Designing a minibinder for an OmpR/PhoB-type domain

The target is an OmpR/PhoB-type domain-containing protein from Chloroflexota.

Target sequence: MLKVSEAKYEISYRDEVIDLTPKEYDLLKIFIHQSHKVISKSEITKQIWPEKVLKSRVVDTYVSRIRKKLNKLGHPGIKVITKRGYRLI

Starting minibinder sequence: QSKEEEEKDEKQNKKDAKNWSPEVKRKSRRLRRRMRREARAAGLSDEDGERLARKTFRIERRYAREDFGPGAEPDLKDALRYFRRLARKKAAQ

The predicted pose of the binder on its target:
């Protein structure tokens, strides 16, 4: 189970802290808190980069980085929901 | 990941930092001094504190460039958050 420690700005899986950058932490926390929900790229952008205009691939890049870090620890990662967005597995 | 590619990335990071505003440069220097103080307070050696600070700025510079383009300034609040997590993890070892 993924566990969030907001006081330490850490997320762990099976008691192992995941080496996340600040934006990766912010994004993964959103997925954890809304784990049963498909989250669109637009909603991710709005929450993580509220005053920035991003190229469309930035969100995909961050999801890919997080997925790799989760997979390394044995977590199945984040699922693409075609034309809708992403969801934590 | 060739060594030549890593060297080009480091050179680009240094070029990007040269174009930062004087204000950002001053805040970055102040932040590095704060990082050193917090590392010592956490029980880290000066060498470990400096190594973590360099890692923090290298990563934040790269991501600023990737996210917002060449010459983008790093988010210093994110840098401090990242540094604090790295320092806490190191001190717990």
């Amino acid at each position: 189970m993924l566990k969030v420690s907001e006081a330490k700005y850490e997320i762990s899986y099976r008691d192992e802290v995941i080496d996340l950058t600040p934006k990766e932490y912010d994004l993964l926390k959103i997925f954890i808190h809304q784990s049963h929900k498909v989250i669109s790229k637009s909603e991710i952008t709005k929450q993580i980069w509220p005053e920035k205009v991003l190229k469309s691939r930035v969100v995909d890049t961050y999801v890919s980085r997080i997925r790799k870090k989760l997979n390394k620890l044995g977590h199945p990662g984040i699922k693409v929901i075609t034309k809708r967005g992403y969801r934590l597995i | 990941q060739s060594k030549e590619e890593e060297e080009k990335d480091e050179k680009q990071n240094k070029k990007d930092a040269k174009n930062w505003s004087p204000e950002v440069k001053r805040k970055s220097r102040r932040l590095r001094r704060r990082m050193r103080r917090e590392a010592r307070a956490a029980g880290l050696s000066d060498e470990d504190g400096e190594r973590l600070a360099r890692k923090t700025f290298r990563i934040e510079r790269r991501y600023a460039r990737e996210d917002f383009g060449p010459g983008a300034e790093p988010d210093l609040k994110d840098a401090l958050r990242y540094f604090r997590r790295l320092a806490r993890k190191k001190a717990a070892q």

All structures and binding outcomes here are predicted by computation rather than measured in a laboratory.

Candidate 1. Is the binder with R81F predicted to retain less affinity than the starting design? Result: Yes, it retains less. In helix 4, the binder's R81 rests against target Y9 and forms a salt bridge with target D26. Phenylalanine cannot pair with that acid, and its bulky ring may fit poorly here. The variant has no reliable bound structure, so the cause is uncertain.

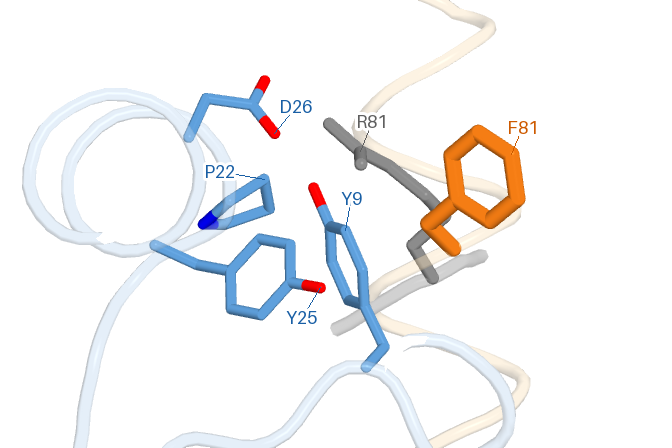
R81F, with the old side chain in gray, the new one in orange, and target Y9, P22, Y25 and D26 in blue. These views use one predicted model apiece and draw its polar contacts as dashes; the text follows the consensus of the predictions, so the two can differ.

Candidate 2. Would you label D78S a gain, a loss or neutral for predicted binding? Result: A large loss. The binder's D78, in helix 4, lies against target P22 and makes a salt bridge with target K23. Serine is shorter and uncharged, so it plausibly gives up an attraction that helps position the starting design. The model cannot place this candidate on the target with confidence.

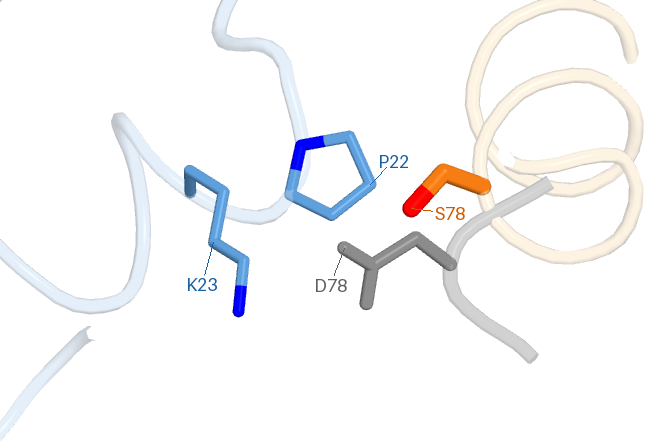
D78S beside target P22 and K23.

Candidate 3. A quick check on R85H: predicted gain, loss or wash? Result: A wash. From helix 4, the binder's R85 hydrogen-bonds to the backbone of target Y9 and L20 and leans on target E10 and L20. Histidine keeps only the E10 contact, which suggests that those hydrogen bonds are dispensable in this setting. The starting design remains the best design so far.

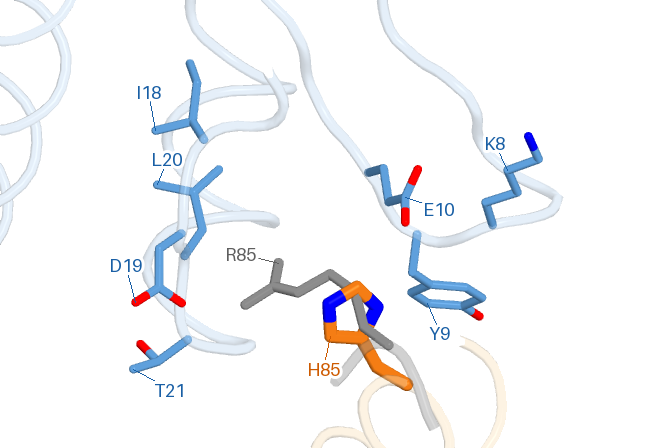
R85H among target residues including Y9, E10 and L20.

Candidate 4. For predicted binding, is Y63F an upgrade or a downgrade? Result: Neither; a sideways move. The binder's Y63, in helix 3, touches target T21 and R65. Phenylalanine keeps the ring without the hydroxyl and still meets T21, though no longer R65. The hydroxyl therefore seems to add little, and the mutation is not carried forward.

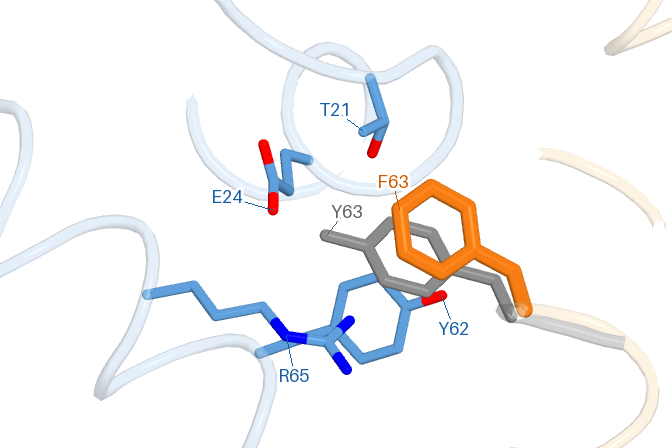
Y63F with target T21, E24, Y62 and R65.

Candidate 5. Does R85K improve modelled binding? Result: No; it is about the same. Lysine in helix 4 preserves arginine's positive charge and its hydrogen bond to the backbone of target L20. It gives up the bond to target Y9 and the packing against target E10 and L20. Arginine's full set of contacts again looks optional, but with nothing gained, the binder keeps R85.

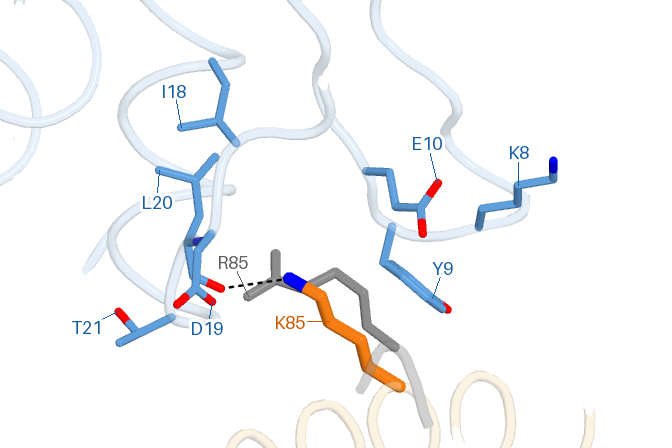
R85K near target residues including Y9, E10 and L20.

Candidate 6. Is Y82M expected to retain less affinity than the best design so far? Result: No, it retains about the same. The binder's Y82, in helix 4, hydrogen-bonds to target D19 and sits against target T21 and P22. Methionine holds on to P22 alone, and binder Y63 loses touch with target R65. A long nonpolar side chain can apparently stand in for the ring, though the mutation is not adopted.

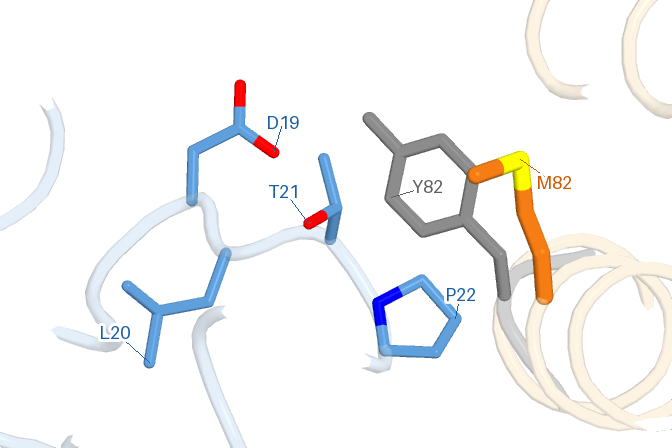
Y82M facing target D19, L20, T21 and P22.

Candidate 7. Which label fits Y82K for predicted binding: gain, loss or neutral? Result: Loss, and a large one. Tyrosine in helix 4 meets target D19, T21 and P22, whereas the lysine variant yields no trustworthy arrangement on the target. Lysine is long and flexible like the tolerated methionine, so its charge is the likelier problem. Charged groups are costly to shield from water at a packed interface.

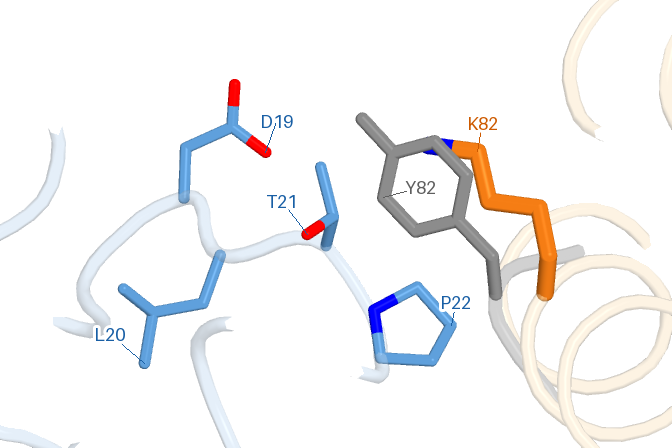
Y82K alongside target D19, L20, T21 and P22.

Candidate 8. A quick check on F68Q: gain, loss or wash in the prediction? Result: A large gain. In helix 3, the binder's F68 lies against the target loop residues W49, K52 and L54. Glutamine touches only K52, while neighboring binder D67 gains a backbone-to-backbone hydrogen bond with target K55. Elsewhere, binder Y63 parts from target R65, and binder R85 loses its bond to the backbone of target Y9. A slimmer, polar side chain may let the two backbones settle together. F68Q is carried forward in the best design so far.

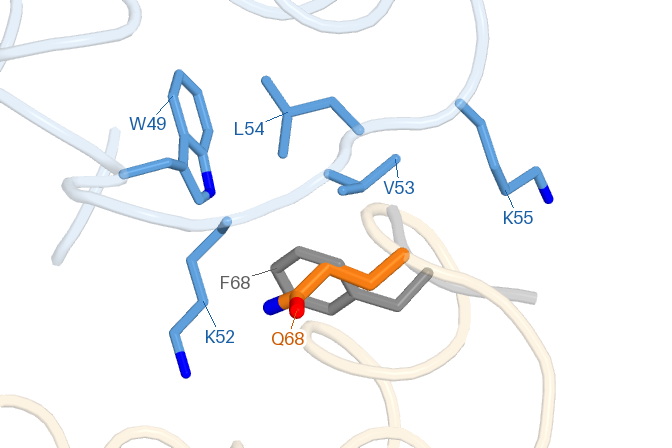
F68Q with target W49, K52, V53, L54 and K55.

Candidate 9. Is adding R81P an upgrade or a downgrade for computed binding? Result: An upgrade. Proline in helix 4 keeps arginine's contact with target Y9 but drops the salt bridge to target D26. Binder K77 takes over that bridge, while also coming near the like-charged target K23. Binder D78 shifts to target Y9, losing its contacts with target P22 and K23, salt bridge included. Proline usually strains a helix, but here its compact ring may allow a fit that phenylalanine does not. R81P joins F68Q in the best design so far.

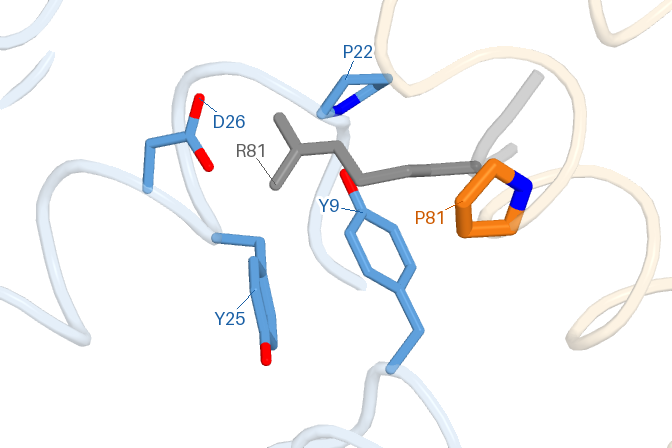
R81P next to target Y9, P22, Y25 and D26.

Candidate 10. Does D75Q represent an improvement in predicted binding? Result: No, a large regression. The binder's loop residue D75 forms a salt bridge with target K23, whereas glutamine only grazes target K23 and K52. Binder D67 loses its backbone bond with target K55 and its contact with target V58, and binder R62 approaches the like-charged target R65. Binder Y63 gains contacts with target E24 and Y62, and binder K77 moves clear of target K23, evidently without compensating. The acid probably helps align the whole interface.

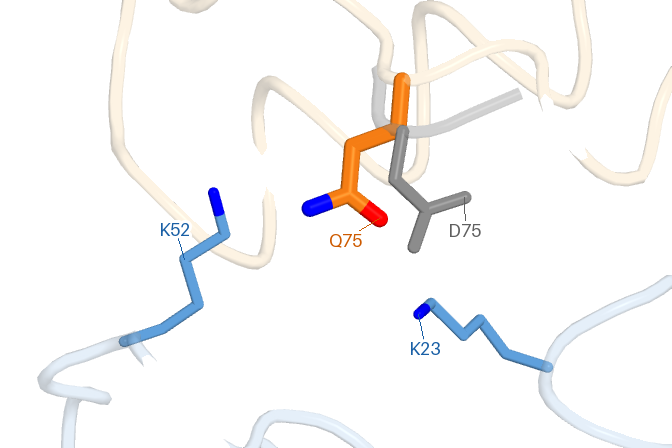
D75Q beside target K23 and K52.

Candidate 11. Is T56S predicted to retain less affinity than the best design so far? Result: Yes, far less. The binder's T56, in helix 3, has no consistent contact with the target, and the serine variant cannot be placed reliably. The contacts do not explain this loss. Threonine's extra methyl group might support the binder's own fold.

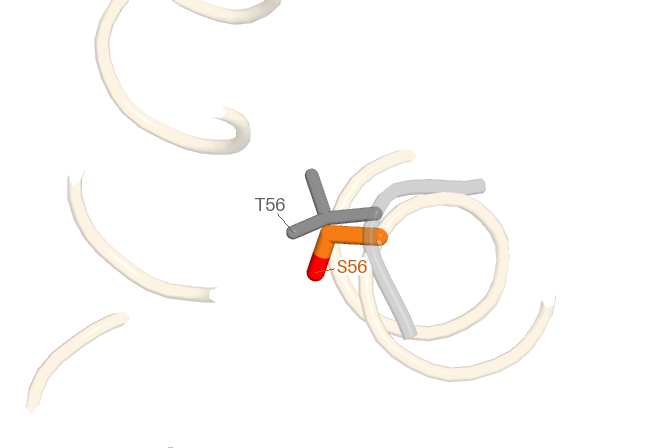
T56S, with no target residue near enough to be drawn.

Candidate 12. Does K77H count as a gain, a loss or neutral for modelled binding? Result: A large loss. In helix 4, the binder's K77 pairs with target D26 despite lying near the positive target K23. Histidine, shorter and mostly uncharged, loses the salt bridge and only brushes K23. Binder D78 leaves target Y9 and returns to target P22 and K23. The attraction to target D26 seems to outweigh the nearby repulsion in this design.

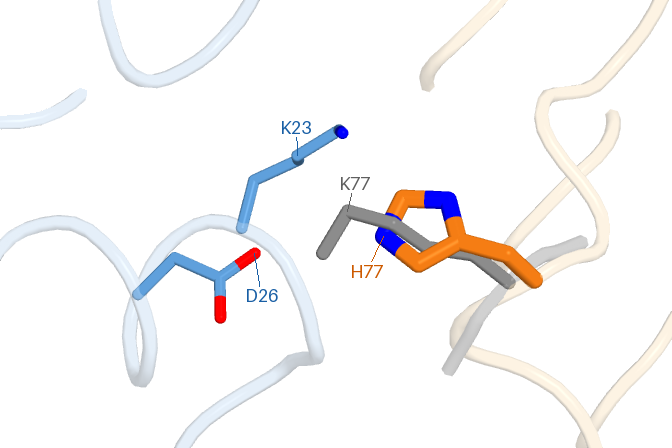
K77H with target K23 and D26.

Candidate 13. A quick check on Y82V: predicted gain, loss or wash? Result: A large loss. In the best design so far, the binder's Y82 rests against target Y9 and P22, but the valine variant has no dependable bound structure. Valine may be too short to fill space that tyrosine or methionine can reach. Its branching close to the backbone could also unsettle helix 4.

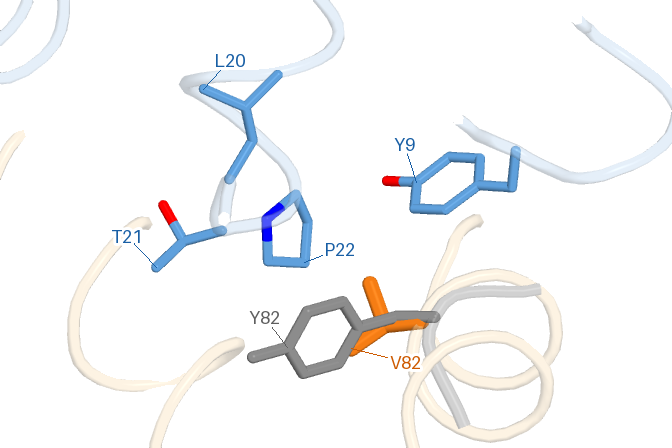
Y82V laid onto the earlier design's pose, with target Y9, L20, T21 and P22.

Candidate 14. For expected binding, is R85F an upgrade or a downgrade? Result: A steep downgrade. The binder's R85 here hydrogen-bonds to the backbone of target Y9 and L20 and lies along target Y9 and E10. Phenylalanine instead meets target Y9, T21, P22 and Y25, and the binder sits differently on the target. Since histidine and lysine are tolerated in the starting design, this helix 4 site probably prefers a polar side chain.

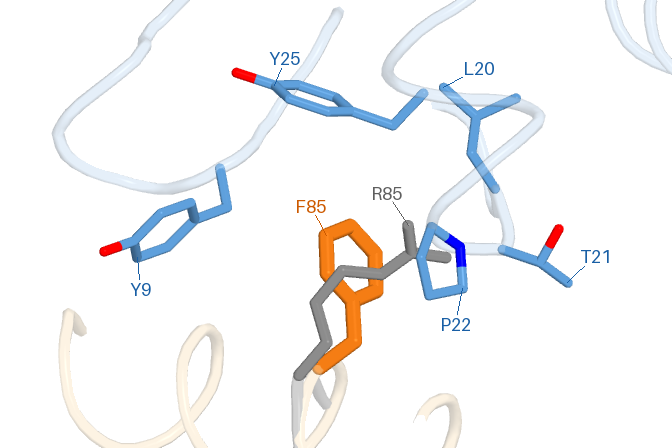
R85F with the old binder laid onto the new pose, and target Y9, L20, T21, P22 and Y25.

Candidate 15. Does K77Q improve computed binding? Result: No, it is a large regression. Replacing this helix 4 lysine removes both the salt bridge with target D26 and the close approach to target K23, and glutamine finds no lasting partner. Binder D78 regains target P22, while binder R85 stops packing against target Y9. Together with K77H, this suggests that lysine's positive charge matters here.

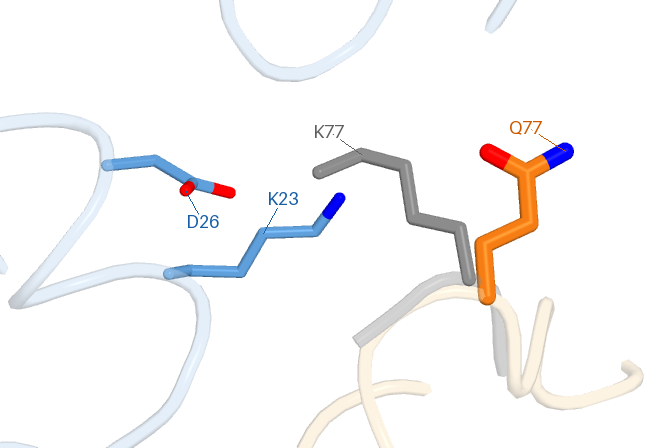
K77Q near target K23 and D26.

Candidate 16. Is E60V expected to retain less affinity than the best design so far? Result: No, it holds far more. The binder's E60, in helix 3, only skims target P22, and valine does the same. Binder D78, however, leaves target Y9 and recovers its contact with target P22 and its salt bridge with target K23. That shift also accompanies K77H, so it cannot by itself explain the gain. Removing a charge near the nonpolar ring of target P22 may help. E60V is carried forward.

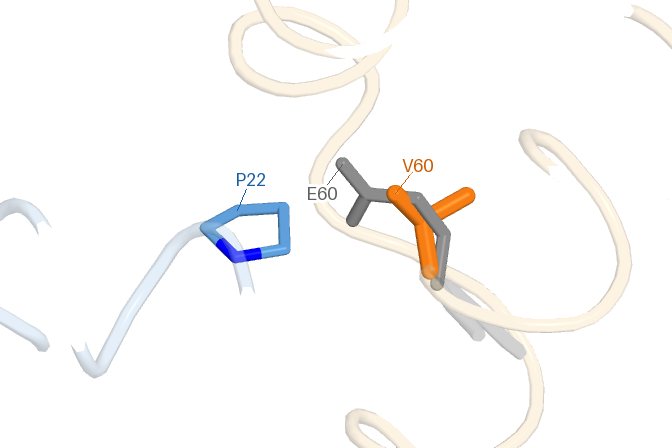
E60V beside target P22.

Candidate 17. How would you label Y82E for predicted binding: gain, loss or neutral? Result: Loss. Glutamate in helix 4 keeps tyrosine's contact with target P22 but not with target Y9. Binder R85 trades its contacts with target Y9 for a salt bridge with target D19, and binder E66 loses its bridge to target R65. New packing of binder D78 against target K23 and binder P81 against target P22 does not make up the difference. As with lysine, a charge seems a poor substitute for the ring, so the binder keeps Y82.

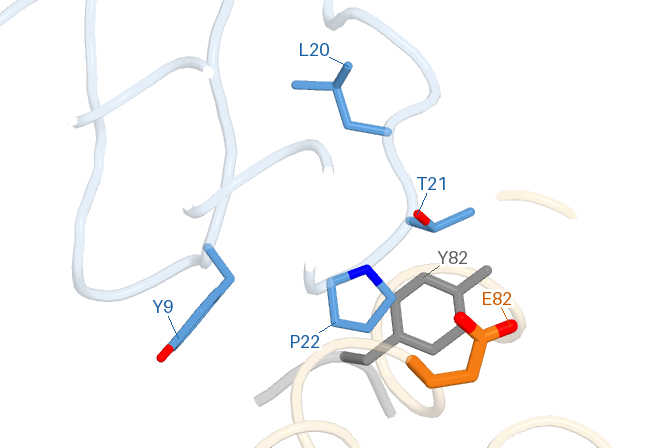
Y82E among target Y9, L20, T21 and P22.

The best design overall is candidate 16, which carries F68Q, R81P and E60V and is predicted to bind far better than the start, with a confidently modelled interface.

Final sequence: QSKEEEEKDEKQNKKDAKNWSPEVKRKSRRLRRRMRREARAAGLSDEDGERLARKTFRIVRRYAREDQGPGAEPDLKDALPYFRRLARKKAAQ

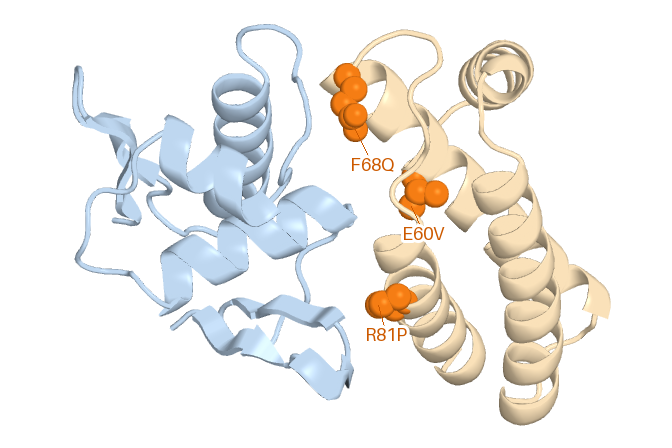
The whole final complex, with the target in pale blue, the binder in pale orange, and the side chains changed by E60V, F68Q and R81P as orange spheres.

What does this target want from a binder? The predictions favor acids at binder positions 75 and 78, both facing target K23. They also favor lysine at 77, although its salt bridge with target D26 is not seen in the final model. Against target Y9 and P22, they favor a compact proline at binder position 81 and a large, uncharged side chain at 82. Binder position 85 suits a polar hydrogen-bond donor, with arginine reaching the backbone of target Y9 and L20.

Along helix 3, the predictions favor valine over glutamate at 60, accept either tyrosine or phenylalanine at 63, and prefer glutamine to phenylalanine at 68. Next door, binder D67 hydrogen-bonds to target W49 and Y62 and to the backbone of target K55. Binder E66 pairs with target R65, and in helix 4 binder R88 engages target K8 and E10. No candidate alters binder positions 66, 67 or 88, so their roles rest on modelled contacts alone.

In the binder, the predictions argue against neutralizing 75, 77 or 78, placing phenylalanine at 81 or 85, and putting a charge or a short branched side chain at 82. They also favor keeping threonine over serine at 56, even though it makes no steady contact with the target.